# Fitting a nanobody to a NifU domain

The surface this nanobody covers is built from several helices and neighbouring loops, with nonpolar side chains lying among charged and polar ones. It belongs to the NIF system FeS cluster assembly NifU C-terminal domain-containing protein. All structures and binding outcomes here are computed, not measured.

The target: MEQMVDDITDMYRSQIRLQMNEEASRRLQEVIDPREDARVLALSLVQLVGGSDFEVGGEMIHPDLVPALMARLGEVRAALTSHEGSITVREARIDGSTIHLVVGLDGACVACGAAPGTLSGIQNDLLADSAIQTVQFDEGILEHFDGIVRDFMIEKSGVTFC

The starting nanobody: EVQLVESGGGLVQPGGSLRLSCAASGFTVSKLNMAWFRQAPGKEREFVAESIRGGSTDYGASVVGRFTMSRDDSKNTVYLQMNSLRAEDTAVYYCAAVKYDYFFDRTEYWGQGTLVTVSS

Co-folded model of the target and the binder:
């Protein structure tokens, strides 16, 4: 049983890794403005969320919120910017000194940003910040996955959807 | 960095119960997939239980119905409640934490284990 489960998991990971390696080869390095990153990283995520109205969206979302989140991303940031995309914030709420986020993908990366490693990378990098308690993706993004990969993402990956 | 420390192992009679604890540091247990494995002398490591972040808990066939895994975020600890213990449950029990990175590689963090002996 454990051997069979490991084989199935290895199959999913191999399929996903191949997909992610193709994406990563496009652009592994991006010119980033360290001064702008430093500025937005110093801002309080709680205050950025509190200064935003997610029901209205658009200009009512604090203009530094997405930049502050993007500055926290590691390798996945390069993948997003090479596709001229970014994360979007669908919803957010404050819970004491932390926030809960529902995020999506924007731009040309909607289709390729649906790659499972991209979602894992975004979630891992954001959750590393102690101010971010949860990160979920809109479940509509699951429509971009094959059934086998979709099942793994829902049931085993630890990536969460709502 | 990331550390997992198991405790609660010991000698117990068949039919008895034990609760194992896994105290985590360097990360928050609610932010990773958490698991228990065991290894009996001379045998390969066997899957016991896995709690998926934000999802369900799965159990190995040999322990389902007898063992229950849970998390306590306030103590940054996961537990394994073991009931109706049998001699074949004798093993070193390991706690693990699991995540998938951008390349979808599985990263595993392991504790050093706690010994459970089921004997009269």
């Amino acid at each position: 049983m454990e051997q069979m489960v490991d084989d199935i998991t290895d199959m999913y990971r191999s399929q996903i890794r191949l997909q992610m390696n193709e994406e990563a080869s496009r652009r592994l390095q991006e010119v980033i403005d360290p001064r702008e990153d430093a500025r937005v990283l110093a801002l309080s995520l709680v205050q950025l969320v509190g200064g935003s109205d997610f029901e209205v969206g658009g200009e009512m979302i604090h203009p530094d919120l997405v930049p502050a989140l993007m500055a926290r991303l590691g390798e996945v940031r390069a993948a997003l910017t090479s596709h001229e995309g970014s994360i979007t914030v669908r919803e957010a709420r404050i819970d004491g000194s932390t926030i809960h986020l529902v995020v999506g993908l924007d731009g040309a990366c909607v289709a390729c940003g649906a790659a499972p490693g991209t979602l894992s990378g975004i979630q891992n990098d954001l959750l590393a910040d102690s101010a971010i308690q949860t990160v979920q993706f809109d479940e509509g993004i699951l429509e971009h996955f094959d059934g086998i990969v979709r099942d793994f993402m829902i049931e085993k990956s630890g990536v969460t959807f709502c | 960095e990331v550390q997992l420390v198991e405790s609660g192992g010991g000698l117990v009679q068949p039919g008895g119960s034990l609760r194992l604890s896994c105290a985590a540091s360097g990360f928050t247990v609610s932010k990773l997939n958490m698991a228990w494995f065991r290894q009996a002398p001379g045998k390969e490591r066997e899957f016991v239980a896995e709690s998926i972040r934000g999802g369900s808990t799965d159990y190995g066939a040999s322990v389902v119905g007898r063992f229950t895994m849970s998390r306590d975020d306030s103590k940054n600890t996961v537990y394994l409640q073991m009931n109706s213990l049998r001699a074949e449950d004798t093993a070193v029990y390991y706690c693990a934490a699991v995540k998938y990175d951008y390349f979808f590689d599985r990263t595993e963090y392991w504790g050093q284990g706690t010994l459970v002996t089921v004997s009269s």

Numbering runs sequentially along each chain, not by an antibody scheme. Every mutation is in the nanobody, and each round modifies the working design, the best so far.

## p.Asp58Glu + p.Asp105Glu

Does p.Asp58Glu + p.Asp105Glu improve on the starting design? Yes, it is predicted to bind better.

In CDR2, residue 58 keeps its salt bridge to the target's Lys156 and now packs against it too. In CDR3, residue 105 keeps its bridge to the target's Arg17 and adds one to Arg13. The binder's Asn33 also gains a hydrogen bond to the target's Ser157 backbone. Glutamate's extra reach plausibly helps, and both mutations are carried forward.

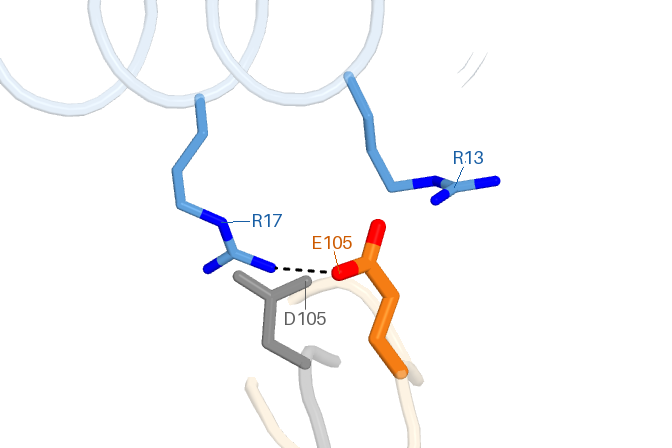
p.Asp105Glu beside Arg13 and Arg17, with the old side chain gray, the new one orange and target residues blue. Here and below, any dashes link polar atoms that lie close in one sampled model; the text follows the consensus of the predictions, so the two can differ.

## p.Tyr102Lys + p.Phe103Tyr

What does p.Tyr102Lys + p.Phe103Tyr do to binding strength? Predicted strength falls sharply.

In CDR3, Tyr102 lies against the target's Met20, Val76, Gly117 and Thr118, and Phe103 against Arg17 and Met20. The variant cannot be placed reliably, so its contacts are unknown. Lysine's charge may suit the largely nonpolar patch poorly.

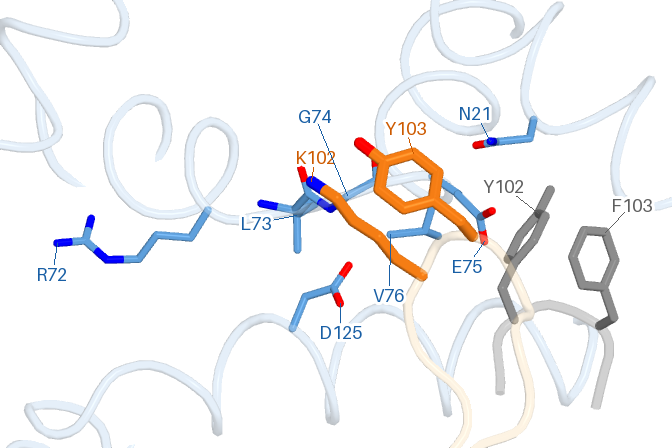
p.Tyr102Lys + p.Phe103Tyr overlaid on the earlier pose, near Glu75 and Val76.

## p.Lys99Leu + p.Phe104Tyr

Should p.Lys99Leu + p.Phe104Tyr be avoided? Yes, modelled binding drops steeply.

CDR3's Lys99 only grazes the target's Asn124, whereas Phe104 nestles against Pro116, Gly117, Phe152 and Met153. No dependable pose emerges. An added hydroxyl could be unwelcome in those greasy surroundings, though losing the lysine may also matter.

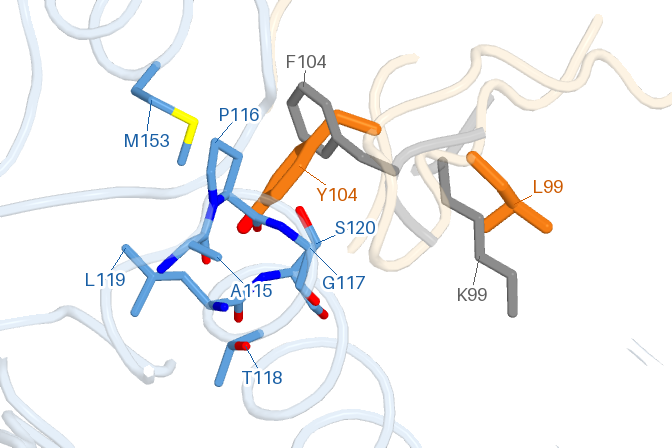
p.Lys99Leu + p.Phe104Tyr overlaid on the earlier pose, near Pro116 and Met153.

## p.Asn33Gln + p.Tyr102Arg + p.Phe104Leu

Could p.Asn33Gln + p.Tyr102Arg + p.Phe104Leu cost the binder some grip? Yes, the predicted grip loosens greatly.

The mutations lengthen CDR1's hydrogen-bond partner for the target's Ser157 and remove two packing rings from CDR3. Losing the rings is a plausible cause, but the binding geometry is too uncertain to say.

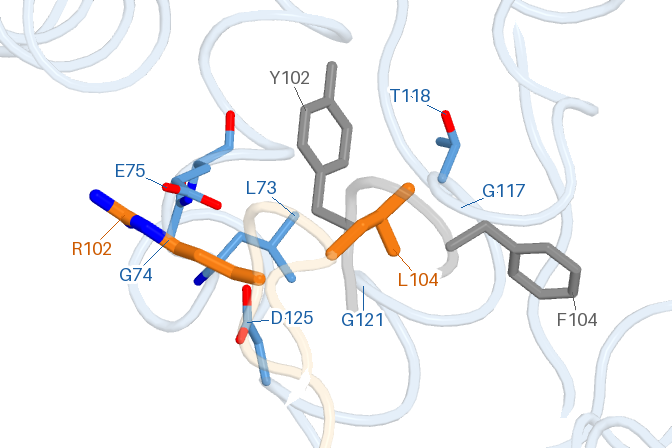
p.Tyr102Arg and p.Phe104Leu overlaid on the earlier pose, near Glu75 and Thr118.

## p.Ile52Leu + p.Tyr100Trp + p.Asp101Glu

Is p.Ile52Leu + p.Tyr100Trp + p.Asp101Glu an improvement? No, it is a large predicted step backward.

CDR2's Ile52 rests on the target's Lys156. CDR3's Tyr100 packs against Phe152 and Ser157 while its backbone hydrogen-bonds to Asn124, and Asp101 makes only glancing contact. The variant finds no convincing placement, perhaps because tryptophan is too bulky.

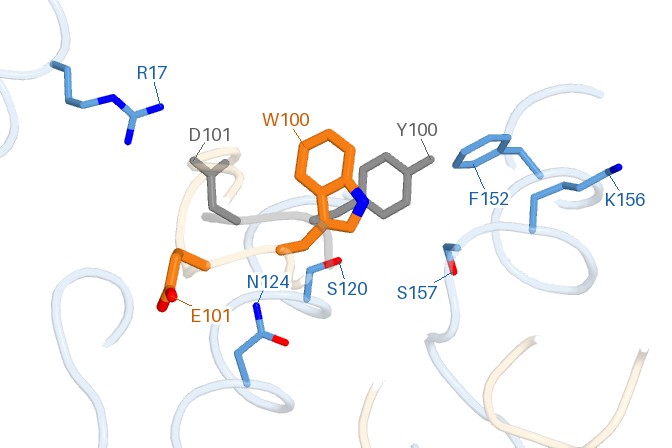
p.Tyr100Trp and p.Asp101Glu overlaid on the earlier pose, near Asn124 and Phe152.

## p.Lys31Arg + p.Tyr100Trp

How does p.Lys31Arg + p.Tyr100Trp affect binding? Computed strength decreases greatly.

CDR1's Lys31 hydrogen-bonds to the target's backbone at Leu127, Asp129 and Ile132, an arrangement arginine's broad, flat tip may not match. Again the pose is unresolved. Trp100 recurs, which raises suspicion without isolating it.

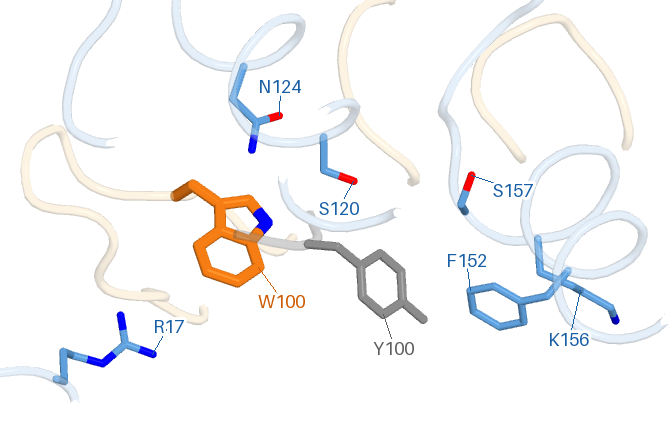
p.Tyr100Trp overlaid on the earlier pose, near Phe152 and Ser157.

## p.Asn33Ser + p.Phe103Tyr

Is p.Asn33Ser + p.Phe103Tyr a pair to avoid? No, it boosts predicted binding.

Ser33 gives up the bond to the target's Ser157 and just brushes Gly158, while Tyr103 keeps the packing on Arg17 and Met20. The binder's Arg53 loses contact with Leu127. These contacts do not explain the gain, but both mutations join the working design. Tyr103's acceptance suggests that Lys102 was the trouble in round two.

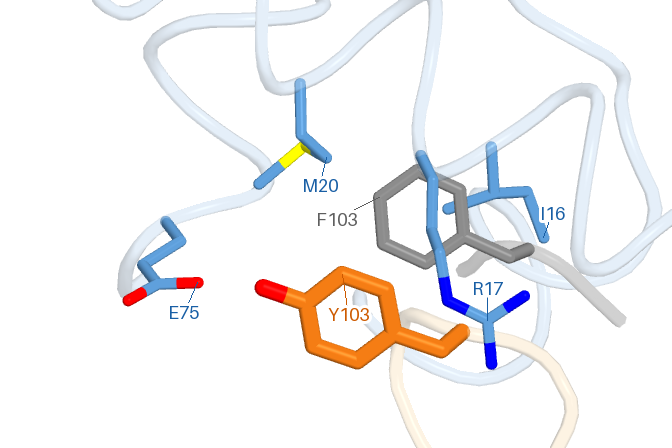
p.Phe103Tyr beside Ile16, Arg17, Met20 and Glu75.

## p.Gly54Arg + p.Tyr102Gly

Might p.Gly54Arg + p.Tyr102Gly loosen the grip? Yes, severely, according to the prediction.

CDR2's Gly54 skims the target's Thr160, and Tyr102 now rests on Val76. With no trustworthy pose, we can only infer that arginine crowds one site or glycine leaves the other empty.

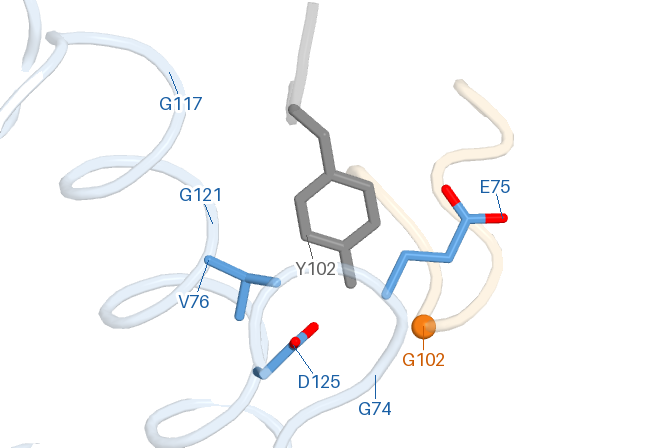
p.Tyr102Gly overlaid on the earlier pose, near Glu75 and Val76.

## p.Arg53Gln + p.Tyr102Phe

Does p.Arg53Gln + p.Tyr102Phe beat the working design? No, it is predicted to be far worse.

Phe102 extends its packing from the target's Val76 to Ile16, Met20, Glu75, Ala79 and Thr118. In CDR2, however, Gln53 trades arginine's hydrogen bonds with Gln123 and Gly158 for bonds to Val135 and Thr160. Other contacts form, but Ile52 and Glu58 release the target's Lys156, and Lys31 leaves Gln133. That rearrangement may outweigh the added packing.

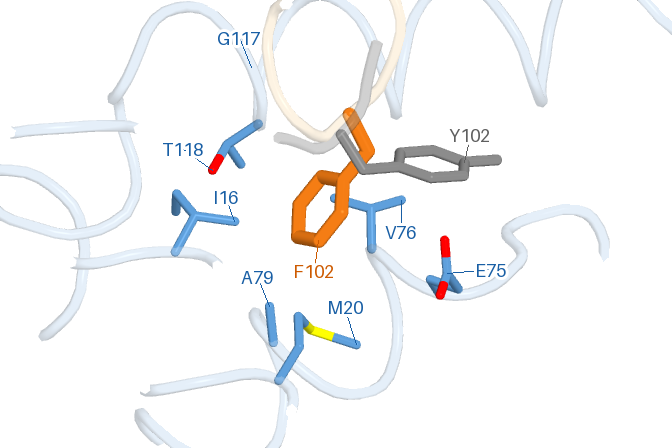
p.Tyr102Phe beside Ile16, Met20, Val76 and Ala79.

## p.Ile52Trp + p.Tyr103Ala + p.Phe104Ser

What is the impact of p.Ile52Trp + p.Tyr103Ala + p.Phe104Ser? Expected binding strength plunges.

A bulky ring replaces the isoleucine against the target's Lys156, while small side chains replace the rings against Met20 and Phe152. The model settles on no clear complex; crowding and lost packing are both plausible causes.

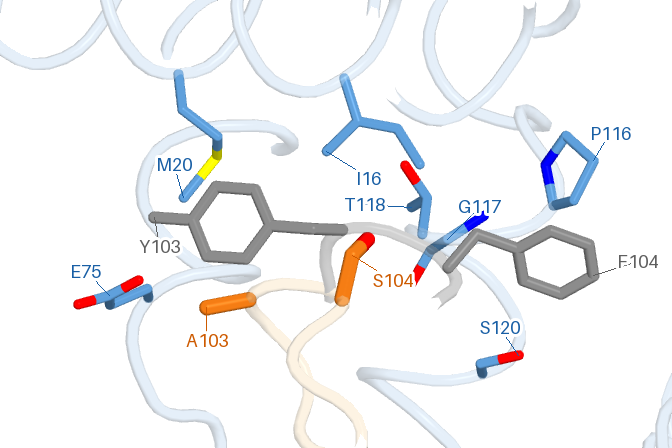
p.Tyr103Ala and p.Phe104Ser overlaid on the earlier pose, near Met20 and Pro116.

## p.Tyr102Asp + p.Phe104Trp

Should we steer clear of p.Tyr102Asp + p.Phe104Trp? Yes, predicted binding drops a long way.

The variant's position is uncertain. Aspartate would bring charge to the target's Val76, next to acidic Glu75, and tryptophan may overfill the space by Pro116 and Met153.

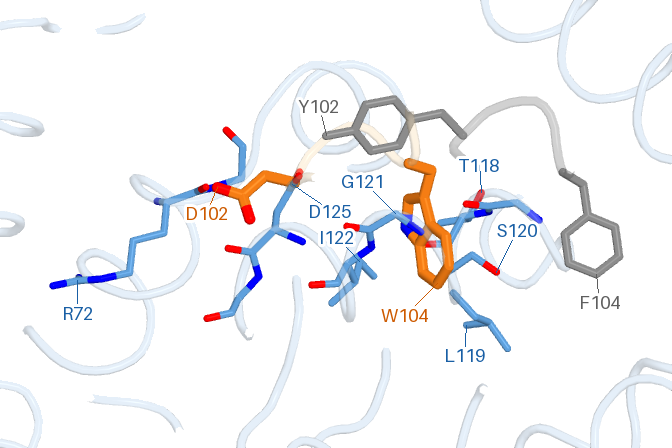
p.Tyr102Asp + p.Phe104Trp overlaid on the earlier pose, near Gly117 and Thr118.

## p.Lys31Val + p.Asp101Gln + p.Tyr103Ile

Could p.Lys31Val + p.Asp101Gln + p.Tyr103Ile weaken the hold? Yes, the modelled hold is much weaker.

Valine cannot supply lysine's hydrogen bonds to the target's backbone, isoleucine removes the ring against Arg17 and Met20, and residue 101 loses its charge. No reliable pose separates these possible causes.

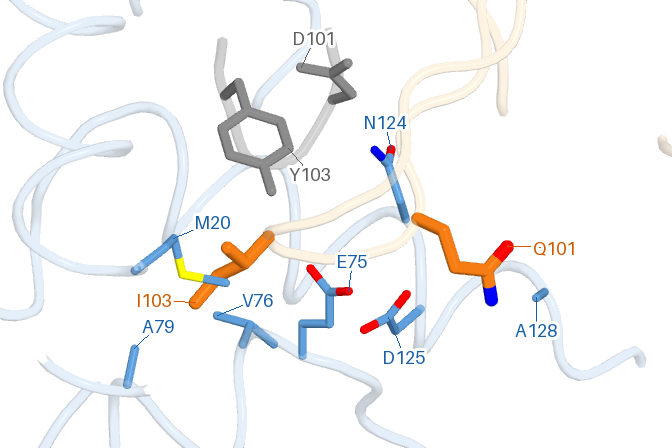
p.Asp101Gln and p.Tyr103Ile overlaid on the earlier pose, near Met20 and Asn124.

## p.Lys31Phe + p.Arg53Thr

Is p.Lys31Phe + p.Arg53Thr an advance? No, it is a major predicted setback.

Both original side chains are long, positive donors that reach the target's backbone, around Leu127 and at Gly158 respectively. Phenylalanine cannot donate, and threonine is probably too short. The resulting arrangement remains undetermined.

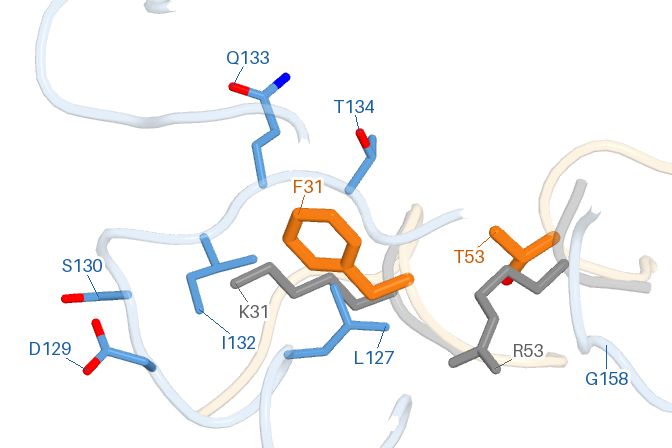
p.Lys31Phe + p.Arg53Thr overlaid on the earlier pose, near Leu127, Ile132 and Gly158.

## p.Ile52Thr + p.Tyr102Phe + p.Tyr103Phe

What happens to binding with p.Ile52Thr + p.Tyr102Phe + p.Tyr103Phe? Its predicted strength declines steeply.

Both rings survive, minus their hydroxyls, yet the variant cannot be positioned with confidence. Smaller, polar threonine may cover the target's Lys156 poorly, although nothing isolates that effect.

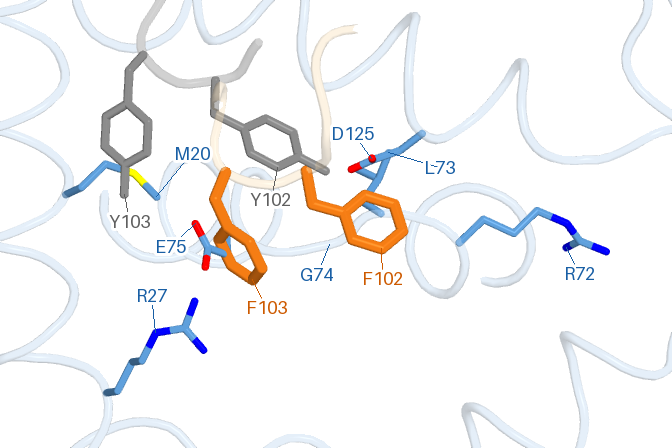
p.Tyr102Phe and p.Tyr103Phe overlaid on the earlier pose, near Met20 and Glu75.

## p.Lys99Arg + p.Tyr102Phe + p.Glu108Tyr

Should p.Lys99Arg + p.Tyr102Phe + p.Glu108Tyr be avoided? No, computed binding improves.

Arg99 packs against the target's Asn124, which lysine only grazed. Phe102 spreads from Val76 onto Ile16, Glu75, Ala79 and Thr118, while CDR3's residue 108 makes no lasting contact before or after. The binder's Arg53 gains a hydrogen bond to Thr160 but packs less on Gln123. All three mutations are kept. Phe102 also appears in two much poorer variants, so its partners seem to matter.

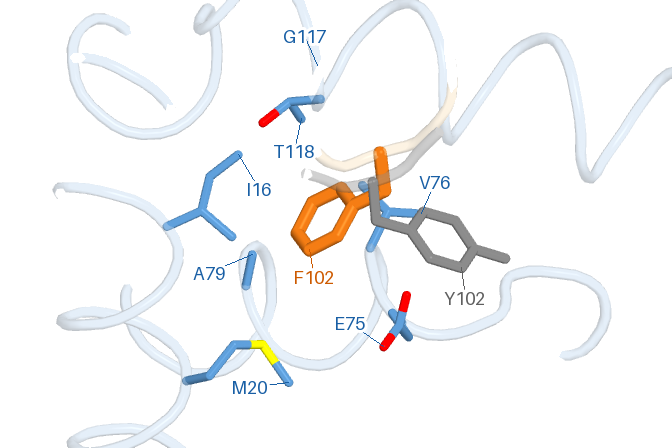
p.Tyr102Phe beside Ile16, Val76, Ala79 and Thr118.

## p.Tyr100Phe + p.Glu105Gly

Could p.Tyr100Phe + p.Glu105Gly cost some grip? Yes, the predicted grip slackens greatly.

Glycine cannot form the salt bridge to the target's Arg13, and the ring against Phe152 and Ser157 loses its hydroxyl. Either could contribute, and no credible pose distinguishes them.

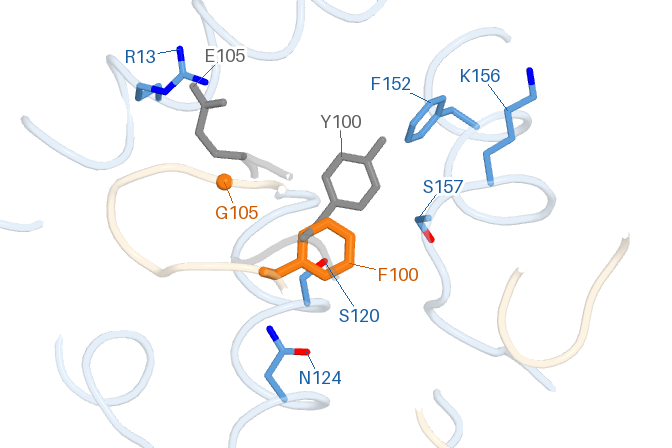
p.Tyr100Phe + p.Glu105Gly overlaid on the earlier pose, near Arg13 and Phe152.

## What the target asks of a binder

The best design comes from round fifteen and carries p.Asn33Ser + p.Asp58Glu + p.Lys99Arg + p.Tyr102Phe + p.Phe103Tyr + p.Asp105Glu + p.Glu108Tyr. It is predicted to bind far better than the start, with a confidently modelled interface.

Its sequence: EVQLVESGGGLVQPGGSLRLSCAASGFTVSKLSMAWFRQAPGKEREFVAESIRGGSTEYGASVVGRFTMSRDDSKNTVYLQMNSLRAEDTAVYYCAAVRYDFYFERTYYWGQGTLVTVSS

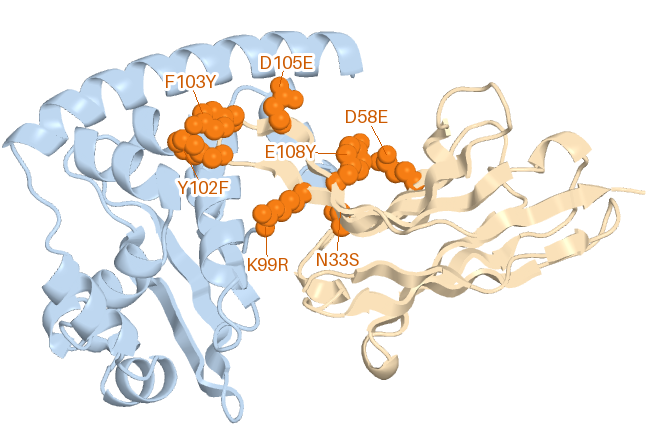
The final complex, target pale blue and binder pale orange, with side chains that differ from the start as orange spheres.

The predictions favor an aromatic CDR3: Tyr100 against the target's Phe152, Phe102 against Val76 and Ala79, Tyr103 against Ile16 and Glu75, and Phe104 among Pro116, Phe152 and Met153. Around it they favor long, charged side chains. Lys31 and Arg53 donate hydrogen bonds to the target's backbone, Arg99 lies on Asn124, and Glu58 and Glu105 pair with Lys156 and Arg13. Ile52 adds nonpolar packing on Lys156.

They disfavor variants that put charge or glycine at 102, remove the ring at 103, shorten 105, or replace Lys31, Ile52, Arg53, Tyr100 or Phe104, even with close relatives. Because every round combines mutations, each single-position preference remains an inference.